Client: The target is a transposase IS4-like domain-containing protein from Actinomycetes.

Target sequence: MPWRALPPCFGISKSTAPGRLHEAVLHRLDDAGLIDVSRVVLDSAHVRAKKGGELTGPSPVDRGKPGSKMHILSDANGLPLVVGVSAGNTHDSEGLKPMVEGHQTRHDPHRGRYFKPERLHADKAYDRPDLHKWLRGKRIGVRIARKGIESSERLGRRRWVIERTMSWLSGYRRLSPRYERDHRNYLAFLGLAAAICCYKRYVRLTT

Starting nanobody, numbered sequentially: EVQLVESGGGLVQAGGSLRLSCVASGINADIKGMAWYRQPPGNERDWVATILGTVTDYADSVKGRFTVSRDNAKNTLYLQMNSLEPEDTATYYCWDFRRDIWGQGTLVTVSS

The predicted pose of the binder on its target:
């Protein structure tokens, strides 16, 4: 396919309305001690792009129809910390570095709110030697499933946590399918959905 | 079906104040996740303010001058606009971002 891929768009700028809202809700959760970054979980899901647009491409899992990928980095409990979008033909593993870096840019080093993740969990789609080395260089423990090794019970439980988050996000009409041709508008809706997901968790745990 | 109706717009002199209202009506109407946007003449919609539960936020251009609040008993969202400037001239819209429903807008004109 002769697509000219645009760079993936990971993490919503903190200066945008959705990014500011998501960050504000995460700060409420953090102040309440409800964010657990000892283990972060990274995953992605295909999204059909009904009108095409920026950061779309022929999806290998949807017979080449235009699509995008939604990328989520969550805490140990499935709270969406960072969201991103890429073309549907971008390999899942291309999201690892920008999603981890997007999380680190949410830290305010003068406030010390978010720690560097102790461990990153991901499925075998992210099993690349360069990514293992990169994570070790950042002193992040690598818990990426290995290609050719069958899932353990622990892998199933980790997958379930982020699958629940993906299910919540997919329940918002503007996220699945994607109708926005401008990737920034789609990412804005994804950020709003993440903020709502986090706020619902905050209310449930504090009331 | 939820519907949003804005009101309170009008002509005001620079330095003046206005309070906009956005009334949500219909089955299961609420104002839990709402935003204010504005569209200056000939321009794109710009974000003004957001409220999600107890969390509020404002665009830098209006922070300190505009305040969002709500009255849950009346399903009404408010935007109090103080120290108005000609640059605040726009059609103001409320948006239920949980349901992706927009109001029809109310025009604010600030004269110098």
């Amino acid at each position: 396919m002769p697509w000219r891929a645009l760079p993936p768009c990971f993490g919503i700028s903190k200066s945008t309305a959705p990014g500011r809202l998501h960050e504000a809700v995460l700060h409420r959760l953090d102040d309440a001690g409800l964010i657990d970054v000892s283990r972060v979980v990274l995953d992605s899901a295909h999204v059909r792009a009904k009108k095409g647009g920026e950061l779309t491409g022929p999806s290998p899992v949807d017979r080449g129809k235009p699509g995008s990928k939604m990328h989520i980095l969550s805490d140990a409990n499935g709270l969406p910390l960072v969201v991103g979008v890429s073309a549907g033909n971008t390999h899942d593993s291309e999201g690892l570095k920008p999603m981890v870096e997007g999380h680190q840019t949410r830290h305010d080093p003068h406030r010390g709110r978010y720690f560097k993740p102790e461990r990153l969990h991901a499925d075998k789609a992210y099993d690349r030697p360069d990514l293992h080395k990169w994570l070790r260089g950042k002193r992040i423990g690598v818990r990426i499933a290995r290609k050719g090794i069958e899932s353990s019970e622990r892998l199933g439980r980790r997958r379930w946590v982020i699958e629940r988050t993906m299910s919540w996000l997919s329940g918002y009409r503007r996220l699945s399918p994607r109708y926005e041709r401008d990737h920034r508008n789609y990412l804005a809706f994804l950020g709003l959905a993440a903020a709502i997901c986090c706020y619902k968790r905050y209310v449930r745990l504090t009331t | 079906e939820v519907q949003l109706v804005e009101s309170g717009g009008g002509l005001v002199q620079a330095g003046g104040s206005l309070r906009l209202s956005c009334v949500a009506s219909g089955i299961n109407a609420d104002i839990k996740g709402m935003a204010w946007y504005r569209q200056p003449p000939g321009n794109e919609r710009d974000w003004v303010a957001t409220i999600l539960g107890t969390v509020t936020d404002y665009a830098d251009s209006v922070k300190g001058r505009f305040t969002v609040s709500r009255d849950n008993a009346k399903n009404t969202l408010y935007l109090q606009m103080n120290s108005l400037e000609p640059e605040d001239t726009a059609t103001y819209y409320c948006w239920d971002f949980r349901r992706d429903i927009w109001g029809q807008g109310t025009l604010v004109t600030v004269s110098s």

Consultant: All structures and binding effects here are model predictions, so experiments might show something different.

Client: What affinity change is expected from mutating the binder's Val55 to Leu?

Consultant: A large predicted decrease, so the starting design remains the baseline. Val55, in CDR2, rests against the target's Arg28 and Tyr199. With Leu there is no reliable bound structure, so the longer side chain may be hard to accommodate in these surroundings.

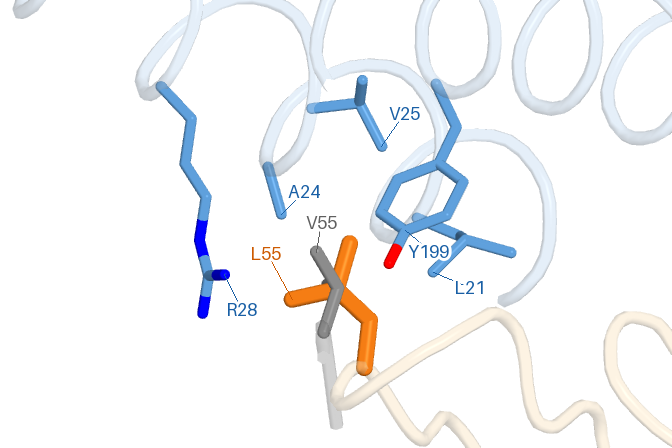
Val55 to Leu near the target's Arg28 and Tyr199, with the old side chain gray, the new one orange and target residues blue. Throughout, dashed lines are the polar contacts of just the one model drawn; the text counts only contacts that most of the models share.

Client: Tell me plainly whether Val55 to Phe with Phe97 to Tyr helps or harms binding.

Consultant: It is predicted to harm it badly. Phe97, in CDR3, lies against the target's Leu21, Leu192 and Ile196. Tyr brings a hydroxyl to that greasy patch, while Phe adds bulk at 55. The complex becomes uncertain, and either mutation could be responsible.

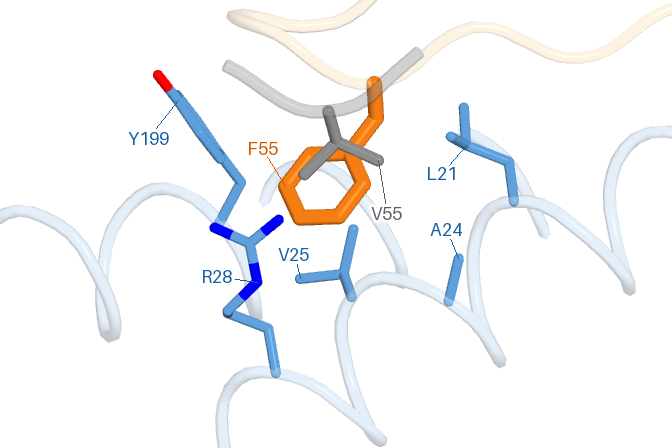
Val55 to Phe beside the target's Val25, Arg28 and Tyr199.

Client: Is Phe97 to Leu a gain or a loss, in your view?

Consultant: Seemingly a large loss in predicted binding. Leu is still hydrophobic, but no dependable binding position emerges. In this design, the ring's reach across the target's Leu21, Leu192 and Ile196 may be hard to replace.

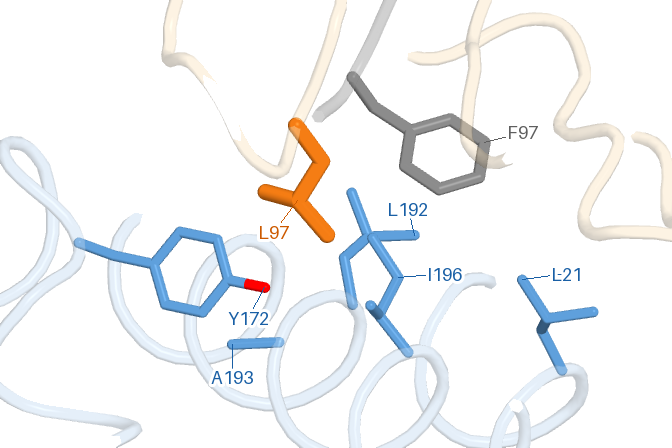
Phe97 to Leu among the target's Leu21, Leu192 and Ile196.

Client: Might Asp100 to Arg be expected to bind more poorly?

Consultant: Yes, much poorer binding is expected. Asp100, in CDR3, forms a salt bridge with the target's Arg174. The variant cannot be placed with confidence, plausibly because the mutation turns attraction into repulsion.

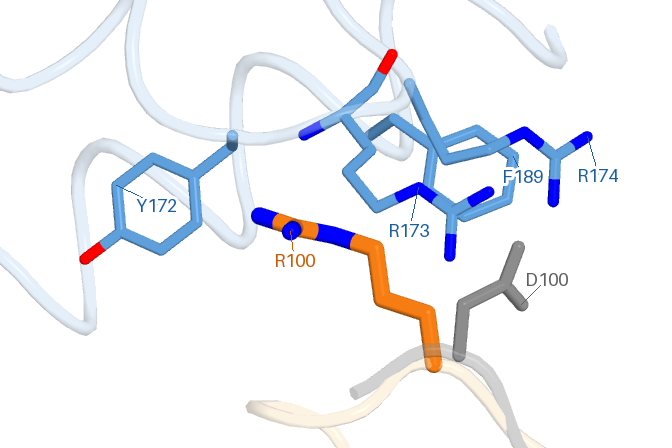
Asp100 to Arg, overlaid on the baseline's pose, near the target's Arg173 and Arg174.

Client: What is the expected affinity change for Leu52 to Val?

Consultant: A steep predicted decrease. From CDR2, Leu52 touches the target's Leu21, Ala195, Ile196 and Tyr199. Val yields no convincing complex and is probably too short to span that hydrophobic surface.

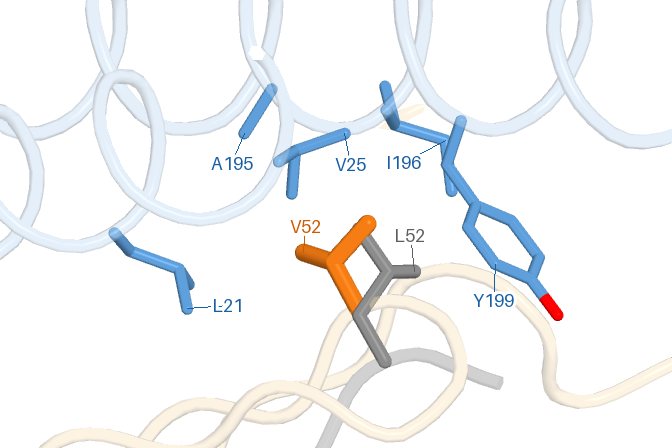
Leu52 to Val facing the target's Leu21, Ala195, Ile196 and Tyr199.

Client: Does Thr50 to Met help or harm?

Consultant: It harms predicted binding severely. Thr50, also in CDR2, sits against the target's Leu21. With Met the binding position is unresolved, perhaps because the space suits only a compact side chain.

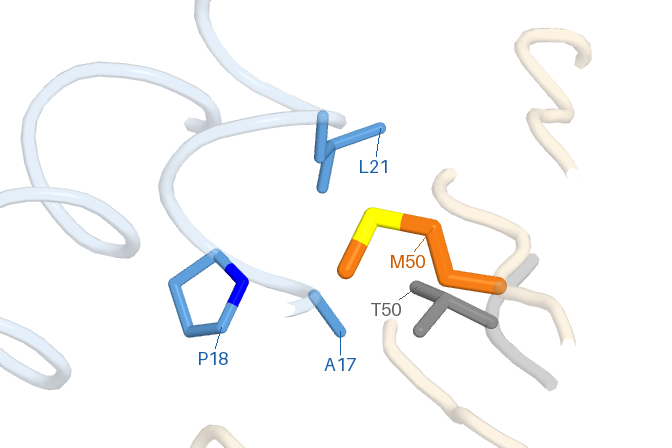
Thr50 to Met near the target's Ala17, Pro18 and Leu21.

Client: Would you call Thr54 to Asp a gain or a loss?

Consultant: A predicted gain, and it becomes the baseline. Thr54, in CDR2, hydrogen-bonds to the target's Arg28, with backbone hydrogen bonds to both Arg28 and Tyr199. Asp keeps the backbone bonds, forms a salt bridge with Arg28 and adds a hydrogen bond to Tyr199. Pairing that positive charge likely explains the benefit.

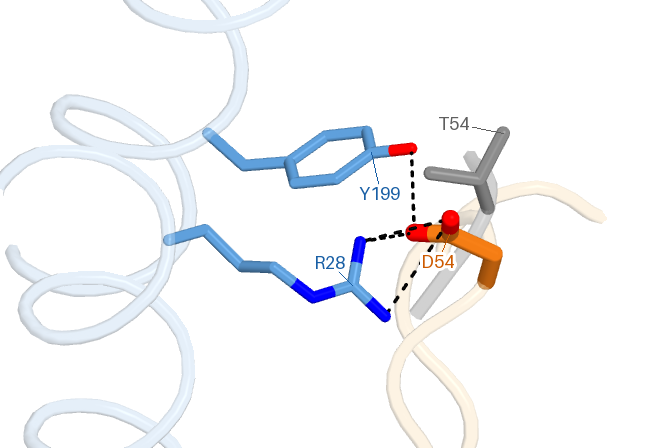
Thr54 to Asp with the target's Arg28 and Tyr199.

Client: Might Arg98 to Thr weaken binding?

Consultant: No; it is predicted to bind better, and Thr98 joins the baseline. Both residues touch the target's Ile196 from CDR3, and the binder's Leu52 actually loses its contact with Ile196, so the contacts don't explain the gain. Shedding positive charge near an arginine-rich surface is one possibility.

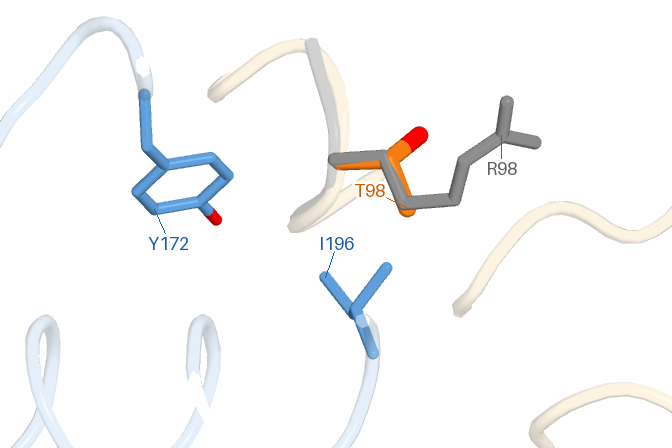
Arg98 to Thr near the target's Tyr172 and Ile196.

Client: On this baseline, what affinity change is expected for Phe97 to Leu?

Consultant: A large predicted decrease. Phe97 here covers the target's Leu21, Leu192 and Ile196 and makes a backbone hydrogen bond to Tyr172. Leu again gives no trustworthy complex, so Asp54 and Thr98 apparently don't compensate for losing the ring.

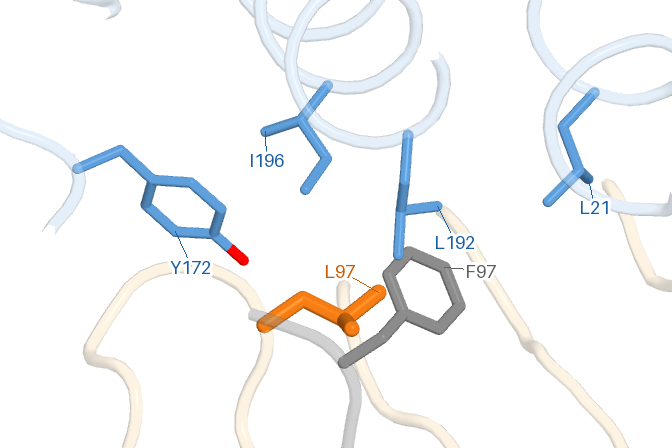
Phe97 to Leu beside the target's Leu21, Tyr172, Leu192 and Ile196.

Client: Tell me whether Asp57 to Val with Tyr58 to Ile helps or harms.

Consultant: The pair helps predicted binding, and both CDR2 mutations enter the baseline. Val57 gives up Asp's salt bridge to the target's Arg20, but still touches it and also reaches Leu21. Ile58 retains Tyr's backbone hydrogen bond to Arg20.

Elsewhere, the binder's Leu52 regains the target's Ile196, and Val55 picks up the target's Ala24 and Val25, though Asp100 no longer packs against the target's Arg174. Broader hydrophobic contact may outweigh the lost salt bridge, but neither mutation can be credited alone.

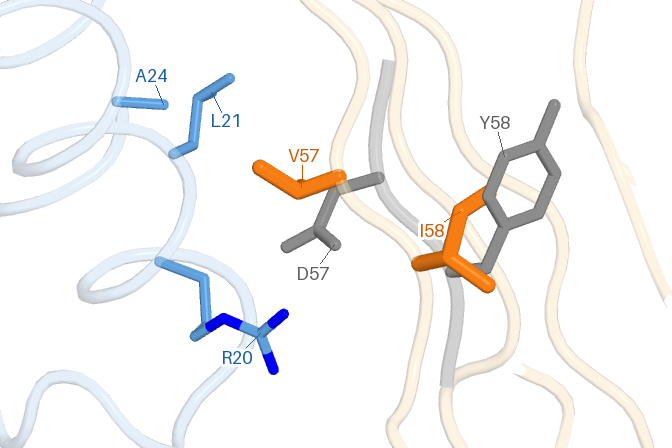
Asp57 to Val and Tyr58 to Ile near the target's Arg20, Leu21 and Ala24.

Client: Is Val55 to Leu a gain or a loss in this setting?

Consultant: Seemingly a heavy loss in predicted binding. Leu keeps Val's contacts with the target's Val25, Arg28 and Tyr199 but loses Ala24, and the binder's Asp54 loses its backbone hydrogen bond to Arg28. The extra length may nudge the loop out of place.

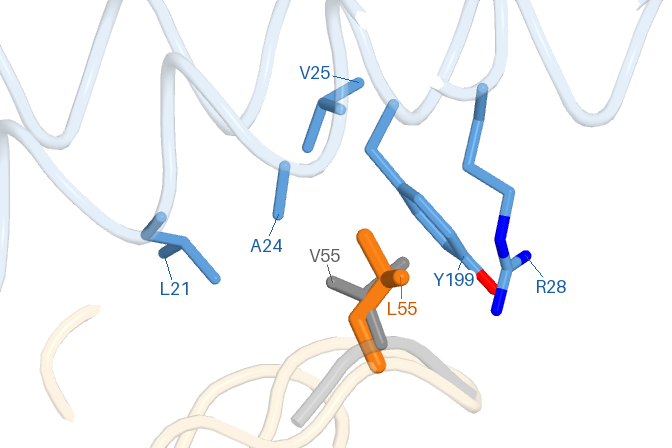
Val55 to Leu against the target's Ala24, Val25, Arg28 and Tyr199.

Client: Might Phe97 to Leu bind more poorly with Val57 and Ile58 present?

Consultant: Yes, far poorer binding is expected. Leu holds the target's Leu192 and Ile196 and makes a backbone hydrogen bond to Tyr172, but misses Leu21. The binder shifts, and its Val55 leaves the target's Ala24. Nothing appears to make up for the lost packing.

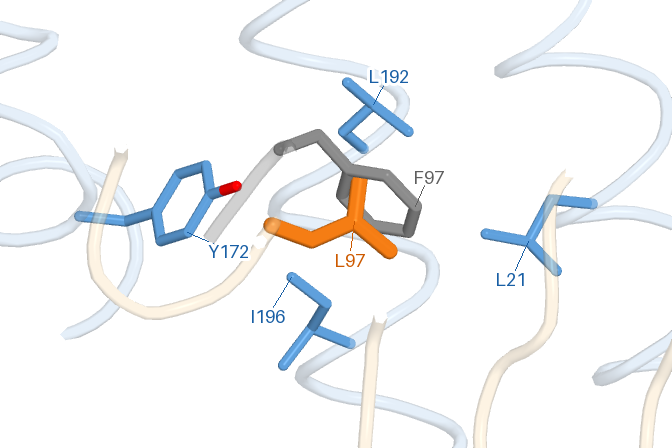
Phe97 to Leu with the target's Leu21, Tyr172, Leu192 and Ile196.

Client: What affinity change is expected for Phe97 to Arg?

Consultant: A sharp predicted decrease, with no reliable bound structure. The target's Leu21, Leu192 and Ile196 suit a nonpolar ring and offer nothing to offset the likely cost of burying a charge.

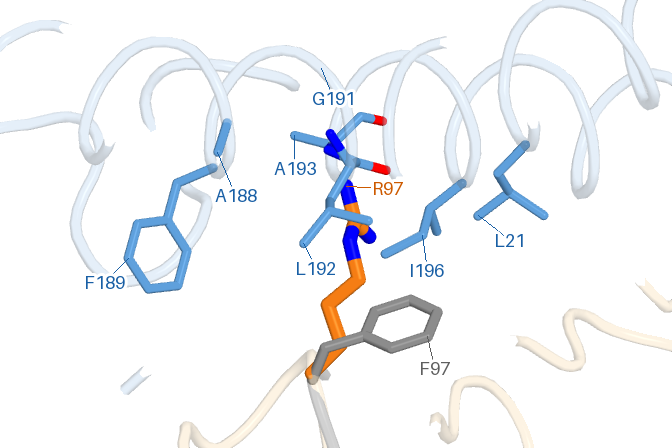
Phe97 to Arg, overlaid on the baseline's pose, among the target's Leu21, Leu192 and Ile196.

Client: Does Leu52 to Ser with Arg99 to Trp help or harm?

Consultant: It harms predicted binding greatly, leaving the complex uncertain. Small, polar Ser is unlikely to replace Leu against the target's Leu21, Ala195, Ile196 and Tyr199. Trp might also disturb the backbone hydrogen bond from Arg99, in CDR3, to the target's Arg173. Their effects can't be separated.

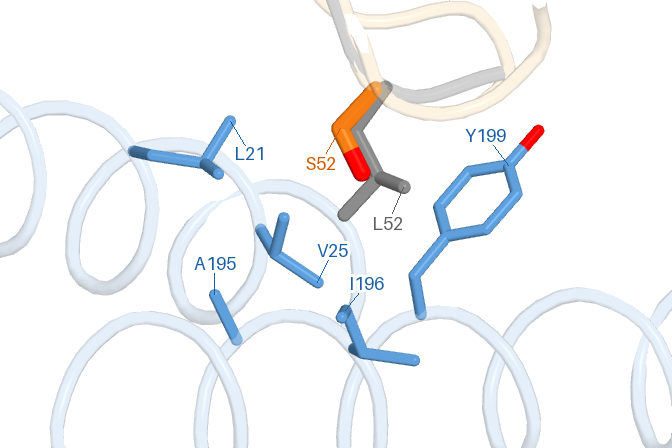
Leu52 to Ser, overlaid on the baseline's pose, near the target's Leu21, Ala195, Ile196 and Tyr199.

Client: Is Leu52 to Val with Gly53 to Tyr a gain or a loss?

Consultant: Seemingly a major loss in predicted binding, with no settled position. Gly53, in CDR2, only grazes the target's Tyr199, and a ring there could crowd the loop. However, Val52 alone fared badly in an earlier design, so shortening that hydrophobic side chain may be explanation enough.

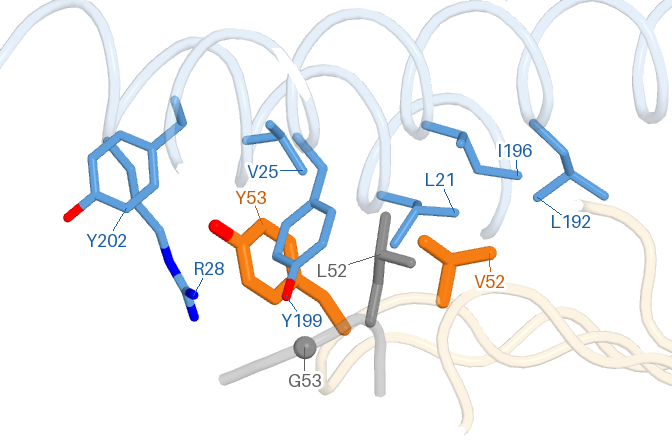
Leu52 to Val and Gly53 to Tyr near the target's Leu21, Ile196 and Tyr199.

Client: Might Val57 to Glu be expected to bind more poorly?

Consultant: Yes, much poorer binding is expected. Glu forms a salt bridge with the target's Arg20 but loses Val's contact with Leu21. Here the charge pair apparently doesn't repay the missing hydrophobic contact.

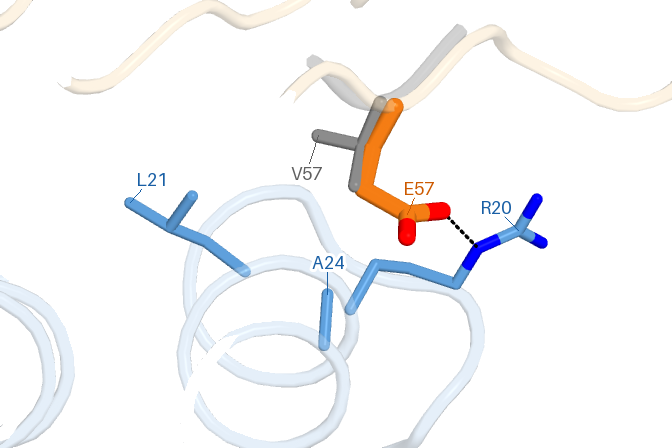
Val57 to Glu beside the target's Arg20, Leu21 and Ala24.

Client: What is the expected affinity change for Gly53 to Ala with Phe97 to Tyr?

Consultant: A large predicted decrease, without a dependable complex. Ala may restrict the loop beside the target's Tyr199, and Tyr's hydroxyl may sit poorly among the target's Leu21, Leu192 and Ile196. Neither mutation appears alone, so the cause stays open.

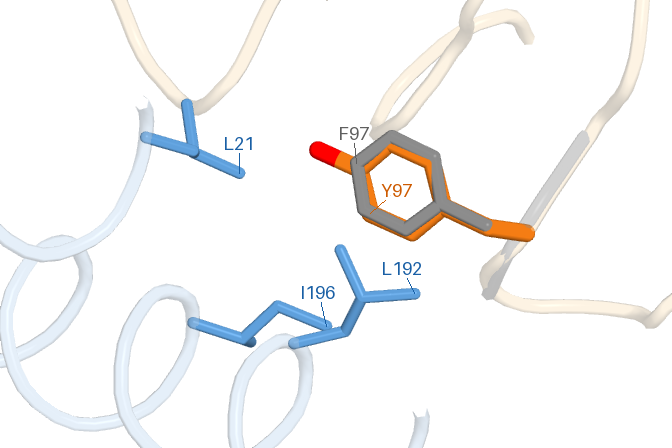
Phe97 to Tyr, overlaid on the baseline's pose, with the target's Leu21, Leu192 and Ile196.

Client: Tell me plainly whether combining Val55 to Leu, Val57 to Glu and Phe97 to Leu helps or harms.

Consultant: It helps predicted binding, and all three enter the baseline, although each alone is strongly unfavorable. The binder shifts on the target. Leu97 keeps the target's Leu192 and Ile196 and makes a backbone hydrogen bond to Tyr172, but gives up Leu21. Leu55 trades the target's Tyr199 for Leu21 while keeping Ala24, Val25 and Arg28. Glu57 now both touches Leu21 and forms a salt bridge with Arg20.

In the binder's framework, Tyr37 gains the target's Phe189 and Leu192, and Glu44 gains the target's Glu180. The binder's Asp54 loses its hydrogen bonds to Arg28 and Tyr199 but keeps its salt bridge. Plausibly, the smaller residue at 97 permits a new seating in which the longer ones at 55 and 57 cover Leu21.

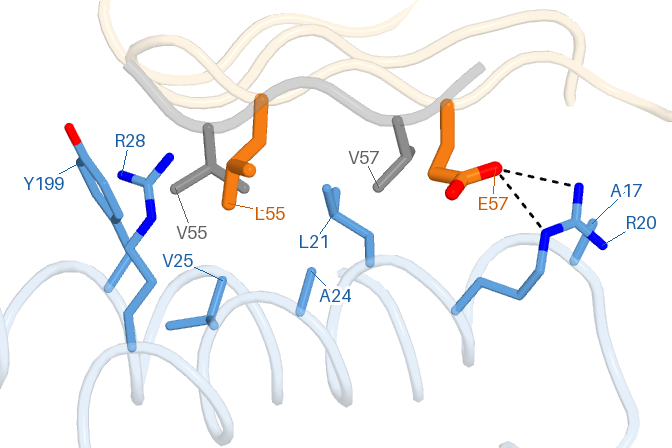
Val55 to Leu and Val57 to Glu near the target's Arg20, Leu21, Ala24, Val25 and Arg28.

Client: Which design is best overall?

Consultant: That one, carrying Asp54, Leu55, Glu57, Ile58, Leu97 and Thr98. It is predicted to bind far better than the starting design, with a confidently modelled interface.

Final sequence: EVQLVESGGGLVQAGGSLRLSCVASGINADIKGMAWYRQPPGNERDWVATILGDLTEIADSVKGRFTVSRDNAKNTLYLQMNSLEPEDTATYYCWDLTRDIWGQGTLVTVSS

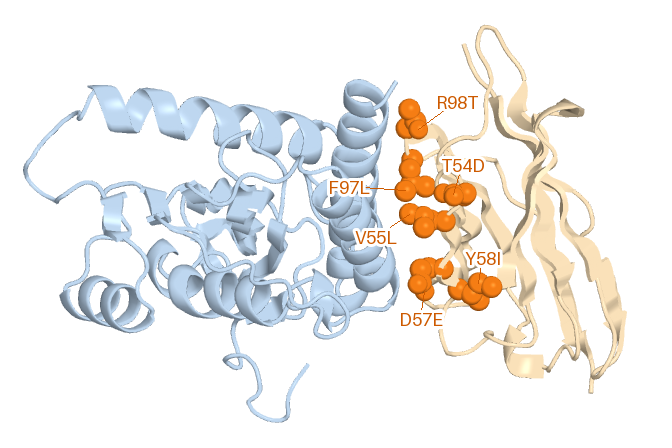
The final complex, with the target pale blue, the binder pale orange and side chains that differ from the start as orange spheres.

Client: So what does this target want from a binder?

Consultant: The predictions favor hydrophobic coverage of its helical face, around Leu21, Phe189, Leu192 and Ile196. On the binder, that means Leu at 52, compact Thr at 50 and nonpolar residues at 55 and 97, supported by Tyr37, Trp47, Trp95 and Trp102.

They also favor acidic residues around that patch. The binder's Asp54 pairs with the target's Arg28, while Glu57 and Asp60 pair with its Arg20. Asp100 lies by the target's Arg173 and Arg174.

They disfavor shortening the binder's Leu52, putting Met at 50, or placing Arg at 97 or 100. Replacing Gly53 or putting Tyr at 97 also looks risky, though that evidence comes only from paired mutations. Positions 55, 57 and 97 are best chosen together: Val, Val and Phe suit one seating, Leu, Glu and Leu suit a better one, and switching just one from the first set is predicted to cost heavily.